We began with a nanobody modelled against the chloroplastic UV-B-induced protein At3g17800 of Arabidopsis thaliana. Every structure and binding effect here came from computation rather than measurement.

The target: ASSASNDASSGSSPKPIAPLQLQSPAGQFLSQILVSHPHLVPAAVEQQLEQLQTDRDSQGQNKDSASVPGTDIVLYRRIAELKENERRRTLEEILYALVVQKFMEANVSLVPSVSPSSDPSGRVDTWPTKVEKLERLHSPEMYEMIHNHLALILGSRMGDLNSVAQISKLRVGQVYAASVMYGYFLKRVDQRFQLEKTMKILPGGSDESKTSVEQAEGTATYQAAVSSHPEVGAFAGGVSAKGFGSEIKPSRLRSYVMSFDAETLQRYATIRSREAVGIIEKHTEALFGKPEIVITPEGTVDSSKDEQIKISFGGMKRLVLEAVTFGSFLWDVESHVDARYHFVLN

The starting binder: EVQLVESGGGLVKPGGSLRLSCAASGFTFSDHAAAWFRQAPGKEREFVSGISSGGETTYADSVKGRFTISRDNAKNSLYLQMNSLRAEDTAVYYCAAYKLGYLSTYDYWGQGTLVTVSS

Structure prediction before any mutation:
């Protein structure tokens, strides 16, 4: 039997609202609500979190079964591991459902997959290249950083979005995932910046980009911090210090980040929960497919084939903006869920 | 939880044969490439043989023609058939599984099983 949706009542086939298909009972339930009554997803999530809390309270406080002598200690441990794995999967899928719901509230459709179309060109980007909705979802200060991120990825082609490149699908997926991580980092920093700005406790001049731009771009402190955090540099595609300085526009948030020591910067650049990392990987895999791998005679992992795709630079921009937005929403959603059901360990 | 558990190690005379097994649990083994590594006392861990998720095999030169890697995805198991064993094959043999992700390469390792080849 085919699945039903609100669009099915009008006689059209449903399109997937997100590339990752949820597998847990909670995830499947939330998926149905996302399609039929998306405004109810937050309430349904609260119900699922309450159930998780109840399960944890009953399990964690019953040490009597762990102390039963001898015969079932192995079985008890295996049962506990299965329940923990199910809890992790449920949390992953709750996070994903909430991120998808945020995209729906913003009236931005997620790209459902990155695969060649039957169109004669063979291009993968059949989605609209207009990105104004995505751009407006971020504070002006955050968008300054996003613009620089795009400039590093697209280079001189920022002004030639109709041109088409043939590029490794794996590479595009890696850039997408790195851009999700970057969006998560940026949102985390931006929230701190906006709070301090509102409370008027920002370091002197941080919100006045025109007065300190040359110092911020040229200081060894910021470049040393970026260089000492390879994951941040990997997002930028390894652009040299000269290219970095020549293409980077003034940014208030960049100036603010320069007040961070290296430990703080690394902490903010790290995804807090395993569940959030898991969702980034699963979402990106759903978009770009599972890479095929081979083990080399040296014992390292390599891609066994180099699938190439055709994508316009406008399509690439759309993907990167979606990825950054996904990461930004993931930070908010992770924080929201952790406040109601504590699961983040670091 | 992810586990790889090796078995089948033991003492064998030169020229003999031994079959190692590795049981995987806690993840979808069929999605992963898998490999055997070995580490002799005082030496670095070295690659022995690998097999892709699709069955393509790779062998280190030192074992080519003598060892055969195989997998049974229905049983979540990896195997190493070792023939014509030599004293230099003495080592702890480790099972590994790999998945190439978009953020990282994820790898899982067993605790190892000892193979001793001596007269």
């Amino acid at each position: 039997a085919s699945s039903a949706s609100n669009d099915a009542s009008s006689g059209s086939s449903p399109k997937p609202i997100a590339p990752l298909q949820l597998q847990s009972p909670a995830g499947q339930f939330l998926s149905q609500i996302l399609v039929s009554h998306p405004h109810l997803v937050p309430a349904a999530v609260e119900q699922q979190l309450e159930q998780l809390q109840t399960d944890r309270d009953s399990q964690g406080q019953n040490k009597d079964s762990a102390s039963v002598p001898g015969t079932d200690i192995v079985l008890y441990r295996r049962i506990a591991e299965l329940k923990e794995n199910e809890r992790r999967r449920t949390l992953e899928e709750i996070l994903y459902a909430l991120v998808v719901q945020k995209f729906m509230e913003a009236n931005v459709s997620l790209v459902p997959s990155v695969s060649p179309s039957s169109d004669p060109s063979g291009r993968v980007d059949t989605w609209p290249t207009k990105v104004e909705k995505l751009e407006r979802l971020h504070s002006p200060e955050m968008y300054e950083m996003i613009h620089n991120h795009l400039a590093l990825i697209l280079g001189s082609r920022m002004g030639d979005l109709n041109s088409v490149a043939q590029i490794s699908k794996l590479r595009v997926g890696q850039v997408y995932a790195a851009s999700v991580m970057y969006g998560y980092f940026l949102k985390r920093v931006d929230q701190r910046f906006q709070l301090e700005k509102t409370m008027k406790i920002l370091p002197g001049g941080s919100d006045e980009s025109k007065t300190s731009v040359e110092q911020a771009e040229g200081t060894a402190t910021y470049q040393a911090a970026v260089s000492s955090h390879p994951e941040v540099g990997a997002f930028a595609g390894g652009v040299s210090a000269k290219g970095f300085g020549s293409e980077i526009k003034p940014s208030r948030l960049r100036s603010y980040v320069m007040s961070f020591d290296a430990e703080t910067l690394q902490r903010y650049a790290t995804i807090r929960s395993r569940e959030a990392v898991g969702i980034i990987e699963k979402h990106t895999e759903a978009l770009f497919g599972k890479p095929e791998i081979v083990i080399t005679p040296e014992g390292t992992v390599d891609s066994s084939k180099d699938e190439q795709i055709k994508i316009s630079f406008g399509g690439m921009k759309r993907l990167v903006l979606e990825a950054v937005t996904f990461g930004s929403f993931l930070w908010d959603v992770e924080s929201h869920v952790d406040a109601r059901y504590h699961f983040v360990l670091n | 939880e992810v586990q790889l558990v090796e078995s089948g190690g033991g003492l064998v005379k030169p020229g003999g044969s031994l079959r190692l097994s590795c049981a995987a649990s806690g993840f979808t083994f069929s999605d992963h490439a898998a490999a055997w590594f070995r580490q002799a006392p005082g030496k670095e861990r070295e690659f022995v043989s690998g097999i892709s998720s699709g069955g393509e095999t790779t062998y280190a030169d030192s074992v080519k023609g003598r060892f055969t890697i195989s997998r049974d995805n229905a049983k979540n198991s990896l195997y190493l058939q070792m023939n014509s064993l030599r004293a230099e094959d003495t080592a702890v043999y480790y099972c590994a599984a790999y998945k190439l992700g978009y953020l990282s390469t994820y790898d899982y390792w067993g605790q190892g099983t000892l193979v001793t080849v001596s007269s």

Numbering ran sequentially along each chain. The binder's CDR3 lay against the target's helices, with Y102 nestled among target L170, G173, Q174, T284, E285, F288 and P291. Binder L100 and L103 covered neighbouring nonpolar surface, while binder A33, F47, T58 and Y98 gathered around target I295, on a strand. Salt bridges joined binder D31 and K99 to target K290 and E285, respectively.

## Round 1

Variant A34L+L100I+G101Y+Y102N had lower predicted affinity than the starting design, which remained the running best. The pose shifted: binder N102 almost left the interface, and the new Y101 took over much of the tyrosine site, including target L170 and F288. That may have cushioned the loss, but the salt bridge to target E285 disappeared.

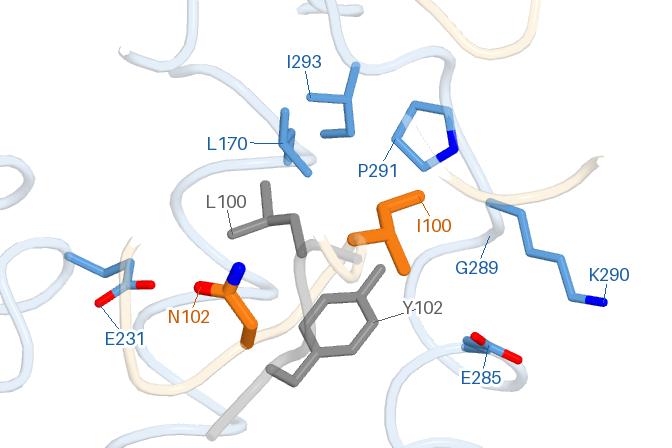
Y102N and L100I are shown with the old binder laid onto the new pose, old side chains gray, new ones orange, and target residues including L170, E285 and P291 blue. Throughout, dashed lines are the polar contacts of just the one model drawn; the text goes by what most predictions agree on, which may be fewer bonds.

## Round 2

Applied to this binder, H32Y+A35R+E56S+Y108H was predicted to benefit binding, and it became the running best. Where binder A35 had only grazed target I295, R35 lay against it and hydrogen-bonded to the backbone of target G299. Arginine offers both a long nonpolar stem and a hydrogen-donating tip. The other new residues made no steady contact, so R35 was the likeliest contributor, though it was not tested alone.

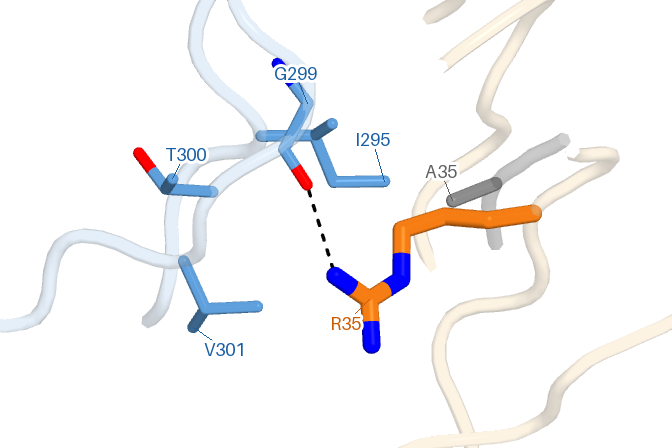
A35R is shown beside target I295, G299, T300 and V301.

## Round 3

In our computational screen, A33L+G101H+Y102M+Y106S was predicted to leave binding about unchanged, and it was not kept. Binder M102 retained only part of the tyrosine's footprint, and S106 lost hold of target E281. However, binder L33 reached target I293, I295 and V301, and binder H101 hydrogen-bonded to the backbone of target E281. Gains and losses plausibly cancelled.

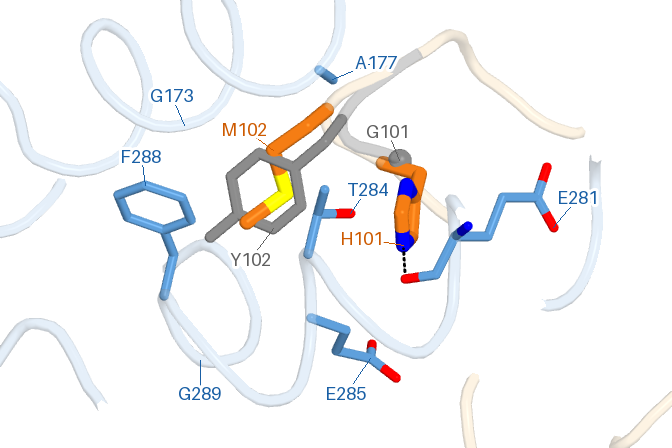
Y102M and G101H appear with target residues including G173, E281 and F288.

## Round 4

The S52T+A97T+K99R+G101V form was predicted to grip the target more tightly and became the running best. Binder T52 and V101 settled against target I295 and E281, respectively, which their smaller predecessors had only brushed. Binder R99 kept the salt bridge to target E285, and T97 made no steady contact. The added packing may have outweighed the loss of backbone hydrogen bonds from binder Y102 and L103 to target E281.

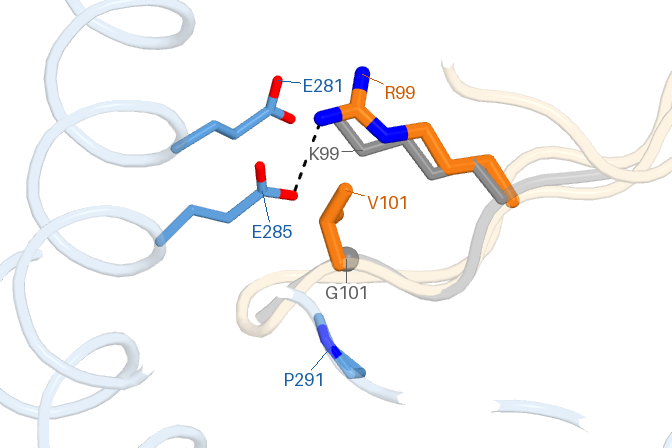
G101V and K99R are shown near target E281, E285 and P291.

## Round 5

With I51V+Y102N applied, binding was expected to weaken greatly, and the pair was dropped. Binder position 51 stayed marginal. N102 touched target G173 and T284, but gave up the rest of the tyrosine site and the hydrogen bond to the backbone of target G289. A short amide probably could not fill the space left by the ring.

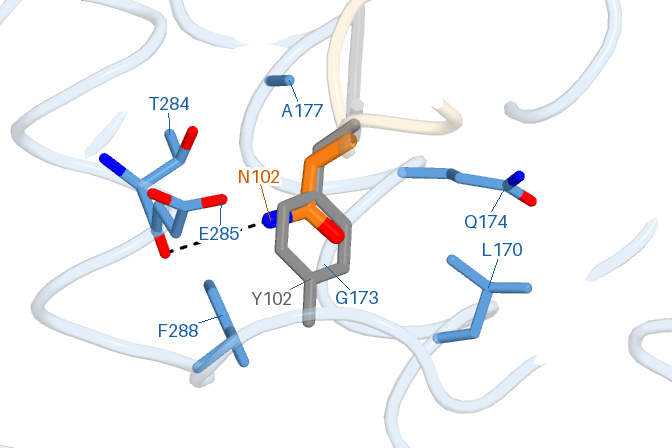
Y102N appears among target residues including L170, G173, T284 and F288.

## Round 6

Variant A33M+Y102N had far lower predicted affinity than the running best and was discarded. Binder M33 gained packing against target I295 and V301, while binder N102 hydrogen-bonded to target Q174 and T284. Apparently neither replaced the ring's broad contact. Unlike in round 1, no second tyrosine was there to step in.

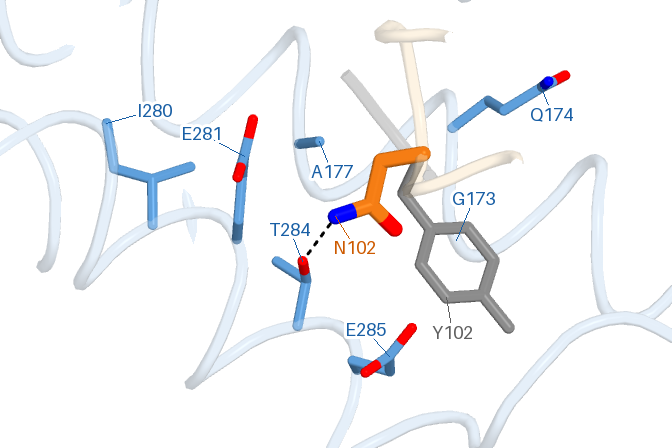
Y102N is shown with target residues including Q174, A177 and T284.

## Round 7

V101T+Y102S+L103S was predicted to be highly detrimental to binding, and the running best stood. The pose moved, and neither serine held a steady contact, so binder position 103 no longer covered target A177, M181 and I280. Binder T101 hydrogen-bonded to target E281, probably small compensation for removing two large side chains from the helices.

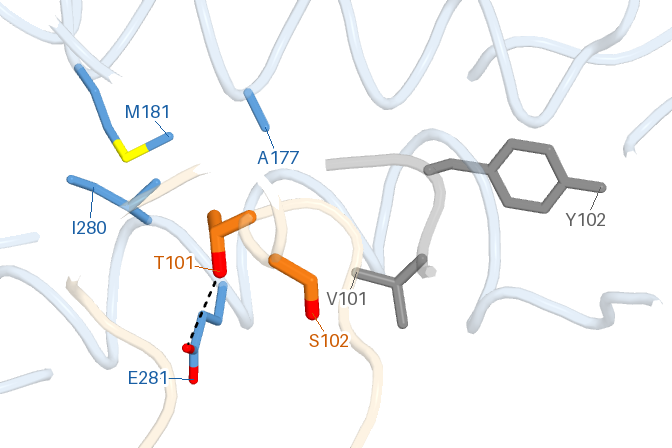
Y102S and V101T appear near target A177, M181, I280 and E281, with the old binder laid onto the new pose.

## Round 8

In our screen, Y98F+V101T was predicted to leave binding much the same and was not carried forward. Binder F98 met target I293 and V301 as tyrosine had, suggesting that the ring supplied this packing. Binder T101 and G26 gained hydrogen bonds to target E281 and E81, respectively, while binder L100 slipped off target L170.

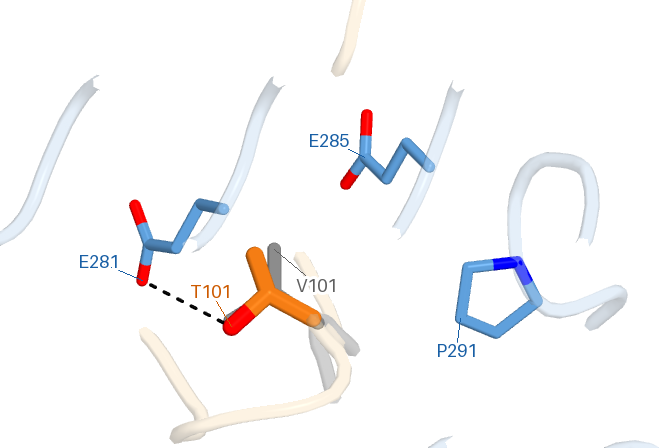
V101T is shown beside target E281, E285 and P291.

## Round 9

The V101T+S104T form was predicted to grip slightly more tightly and became the running best. Threonine resembles valine in shape, and binder T101 preserved the packing against target E281 while adding a hydrogen bond. Binder T104 came just within reach of that glutamate. Since V101T had also appeared in the neutral round 8, its value seemed small or dependent on its partners.

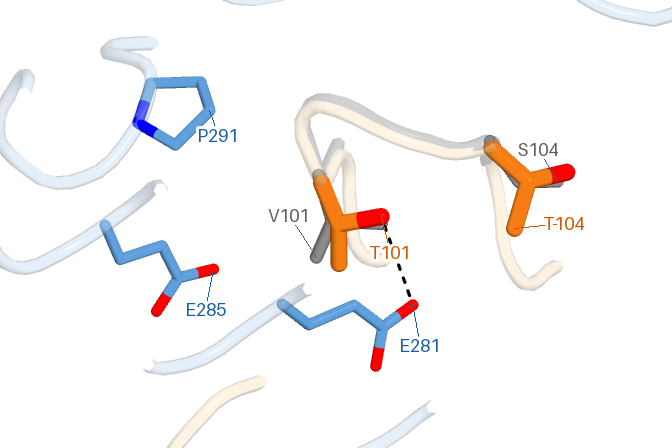
V101T and S104T appear with target E281, E285 and P291.

## Round 10

With T104R+T105D+D107E applied, binding was expected to persist about unchanged, and the running best stayed. Binder R104 merely skimmed target M181, V277 and E281, forming no salt bridge. Binder positions 105 and 107 had no steady contact before or after.

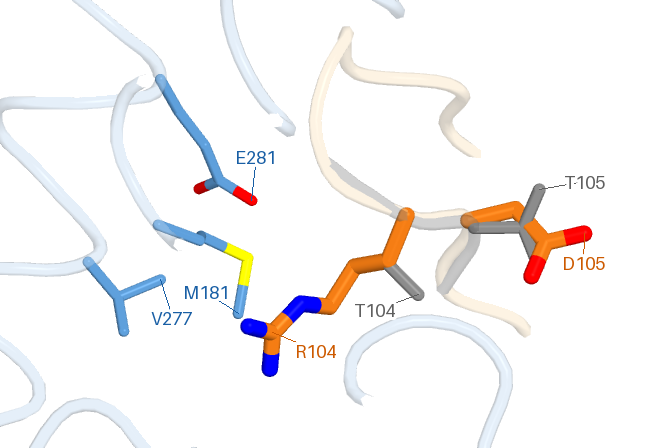
T104R and T105D are shown with target M181, V277 and E281.

## Round 11

Variant S30Y+T104K+T105Q had predicted affinity similar to the running best and was not adopted. Binder Y30 grazed target K290, binder K104 brushed target V277 and E281, and Q105 found no partner. Binder L100 lost its packing against target L170, but the substitutions themselves seemed too peripheral to matter.

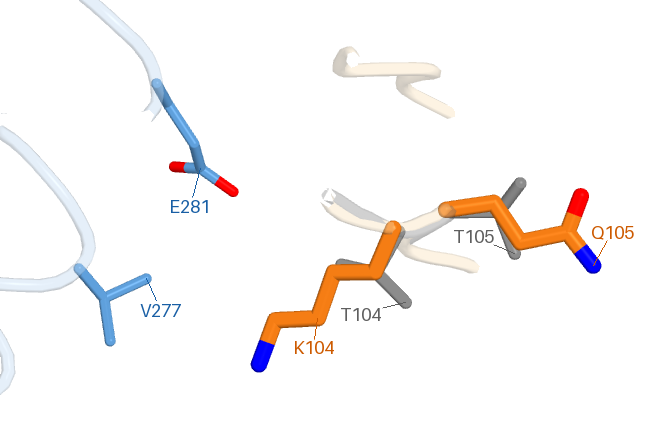
T104K and T105Q appear with target V277 and E281.

## Round 12

T104R+T105E was predicted to be neutral for binding and was also set aside. Binder R104 again made only glancing contact with target V277 and E281, and E105 made no lasting contact. Placing a positive charge near a glutamate was apparently not enough to pair them.

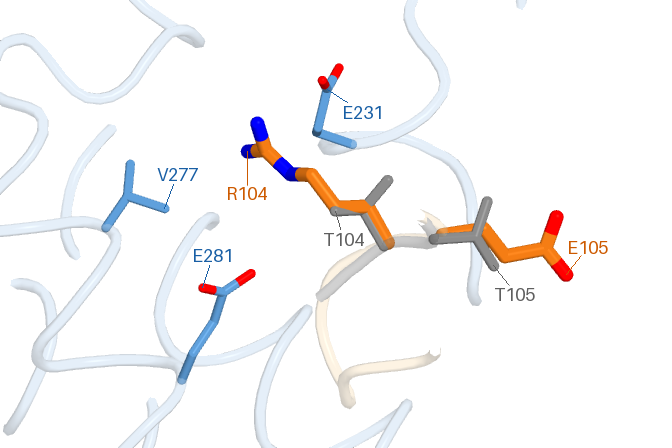
T104R and T105E are shown with target E231, V277 and E281.

## Round 13

In our screen, Y98R+T101R was predicted to weaken binding sharply and was rejected. Binder R98 lost the ring's contact with target I293. In a shifted pose, binder R101 paired with target E285, but the salt bridges made by binder D31 and R99 vanished. The long arginines may have won new contacts at the cost of the established fit.

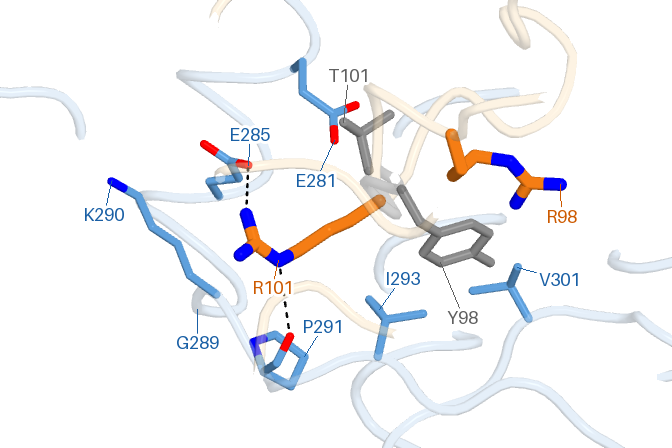
T101R and Y98R appear with target residues including E285, I293 and V301, the old binder laid onto the new pose.

## Round 14

The R35L+T104S form was predicted to grip less tightly and was not kept. Binder L35 still rested on target I295 but could not hydrogen-bond to target G299. That supported a role for arginine's polar tip, although binder S104, which lost a faint contact with target E281, may have shared the blame.

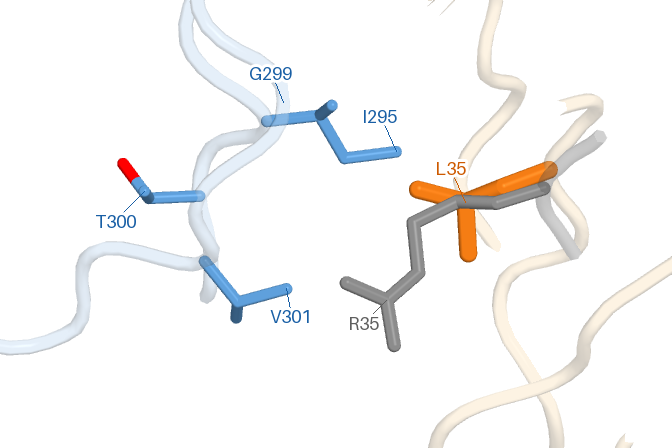
R35L is shown beside target I295, G299, T300 and V301.

## What the predictions favored

The overall best came from round 9. It carried H32Y+A35R+S52T+E56S+A97T+K99R+G101T+S104T+Y108H and was predicted to bind far better than the start, with a confidently modelled interface.

Its sequence: EVQLVESGGGLVKPGGSLRLSCAASGFTFSDYAARWFRQAPGKEREFVSGITSGGSTTYADSVKGRFTISRDNAKNSLYLQMNSLRAEDTAVYYCATYRLTYLTTYDHWGQGTLVTVSS

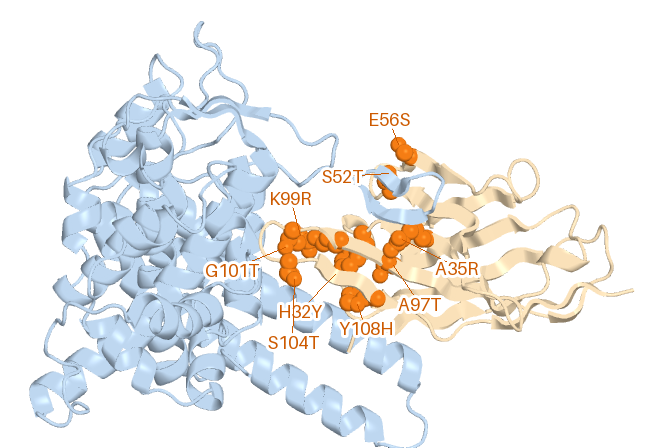
The whole final complex shows the target in pale blue and the binder in pale orange, with side chains that differ from the start as orange spheres.

Against the target's helices, the predictions favored a tyrosine at binder position 102, flanked by leucines at 100 and 103, with a small branched residue at 101 and Y106 meeting target E281. Along the target's strand, they favored aromatic rings at binder positions 47 and 98, threonines at 52 and 58, and an arginine at 35 reaching the backbone of target G299. An acid at binder position 31 and a base at 99 complemented target K290 and E285.

Adding charge at binder positions 104 and 105 brought no predicted gain. The changes to avoid were paired arginines at 98 and 101 and, most consistently, small polar residues at 102, where methionine was tolerated in a variant that gained contacts elsewhere.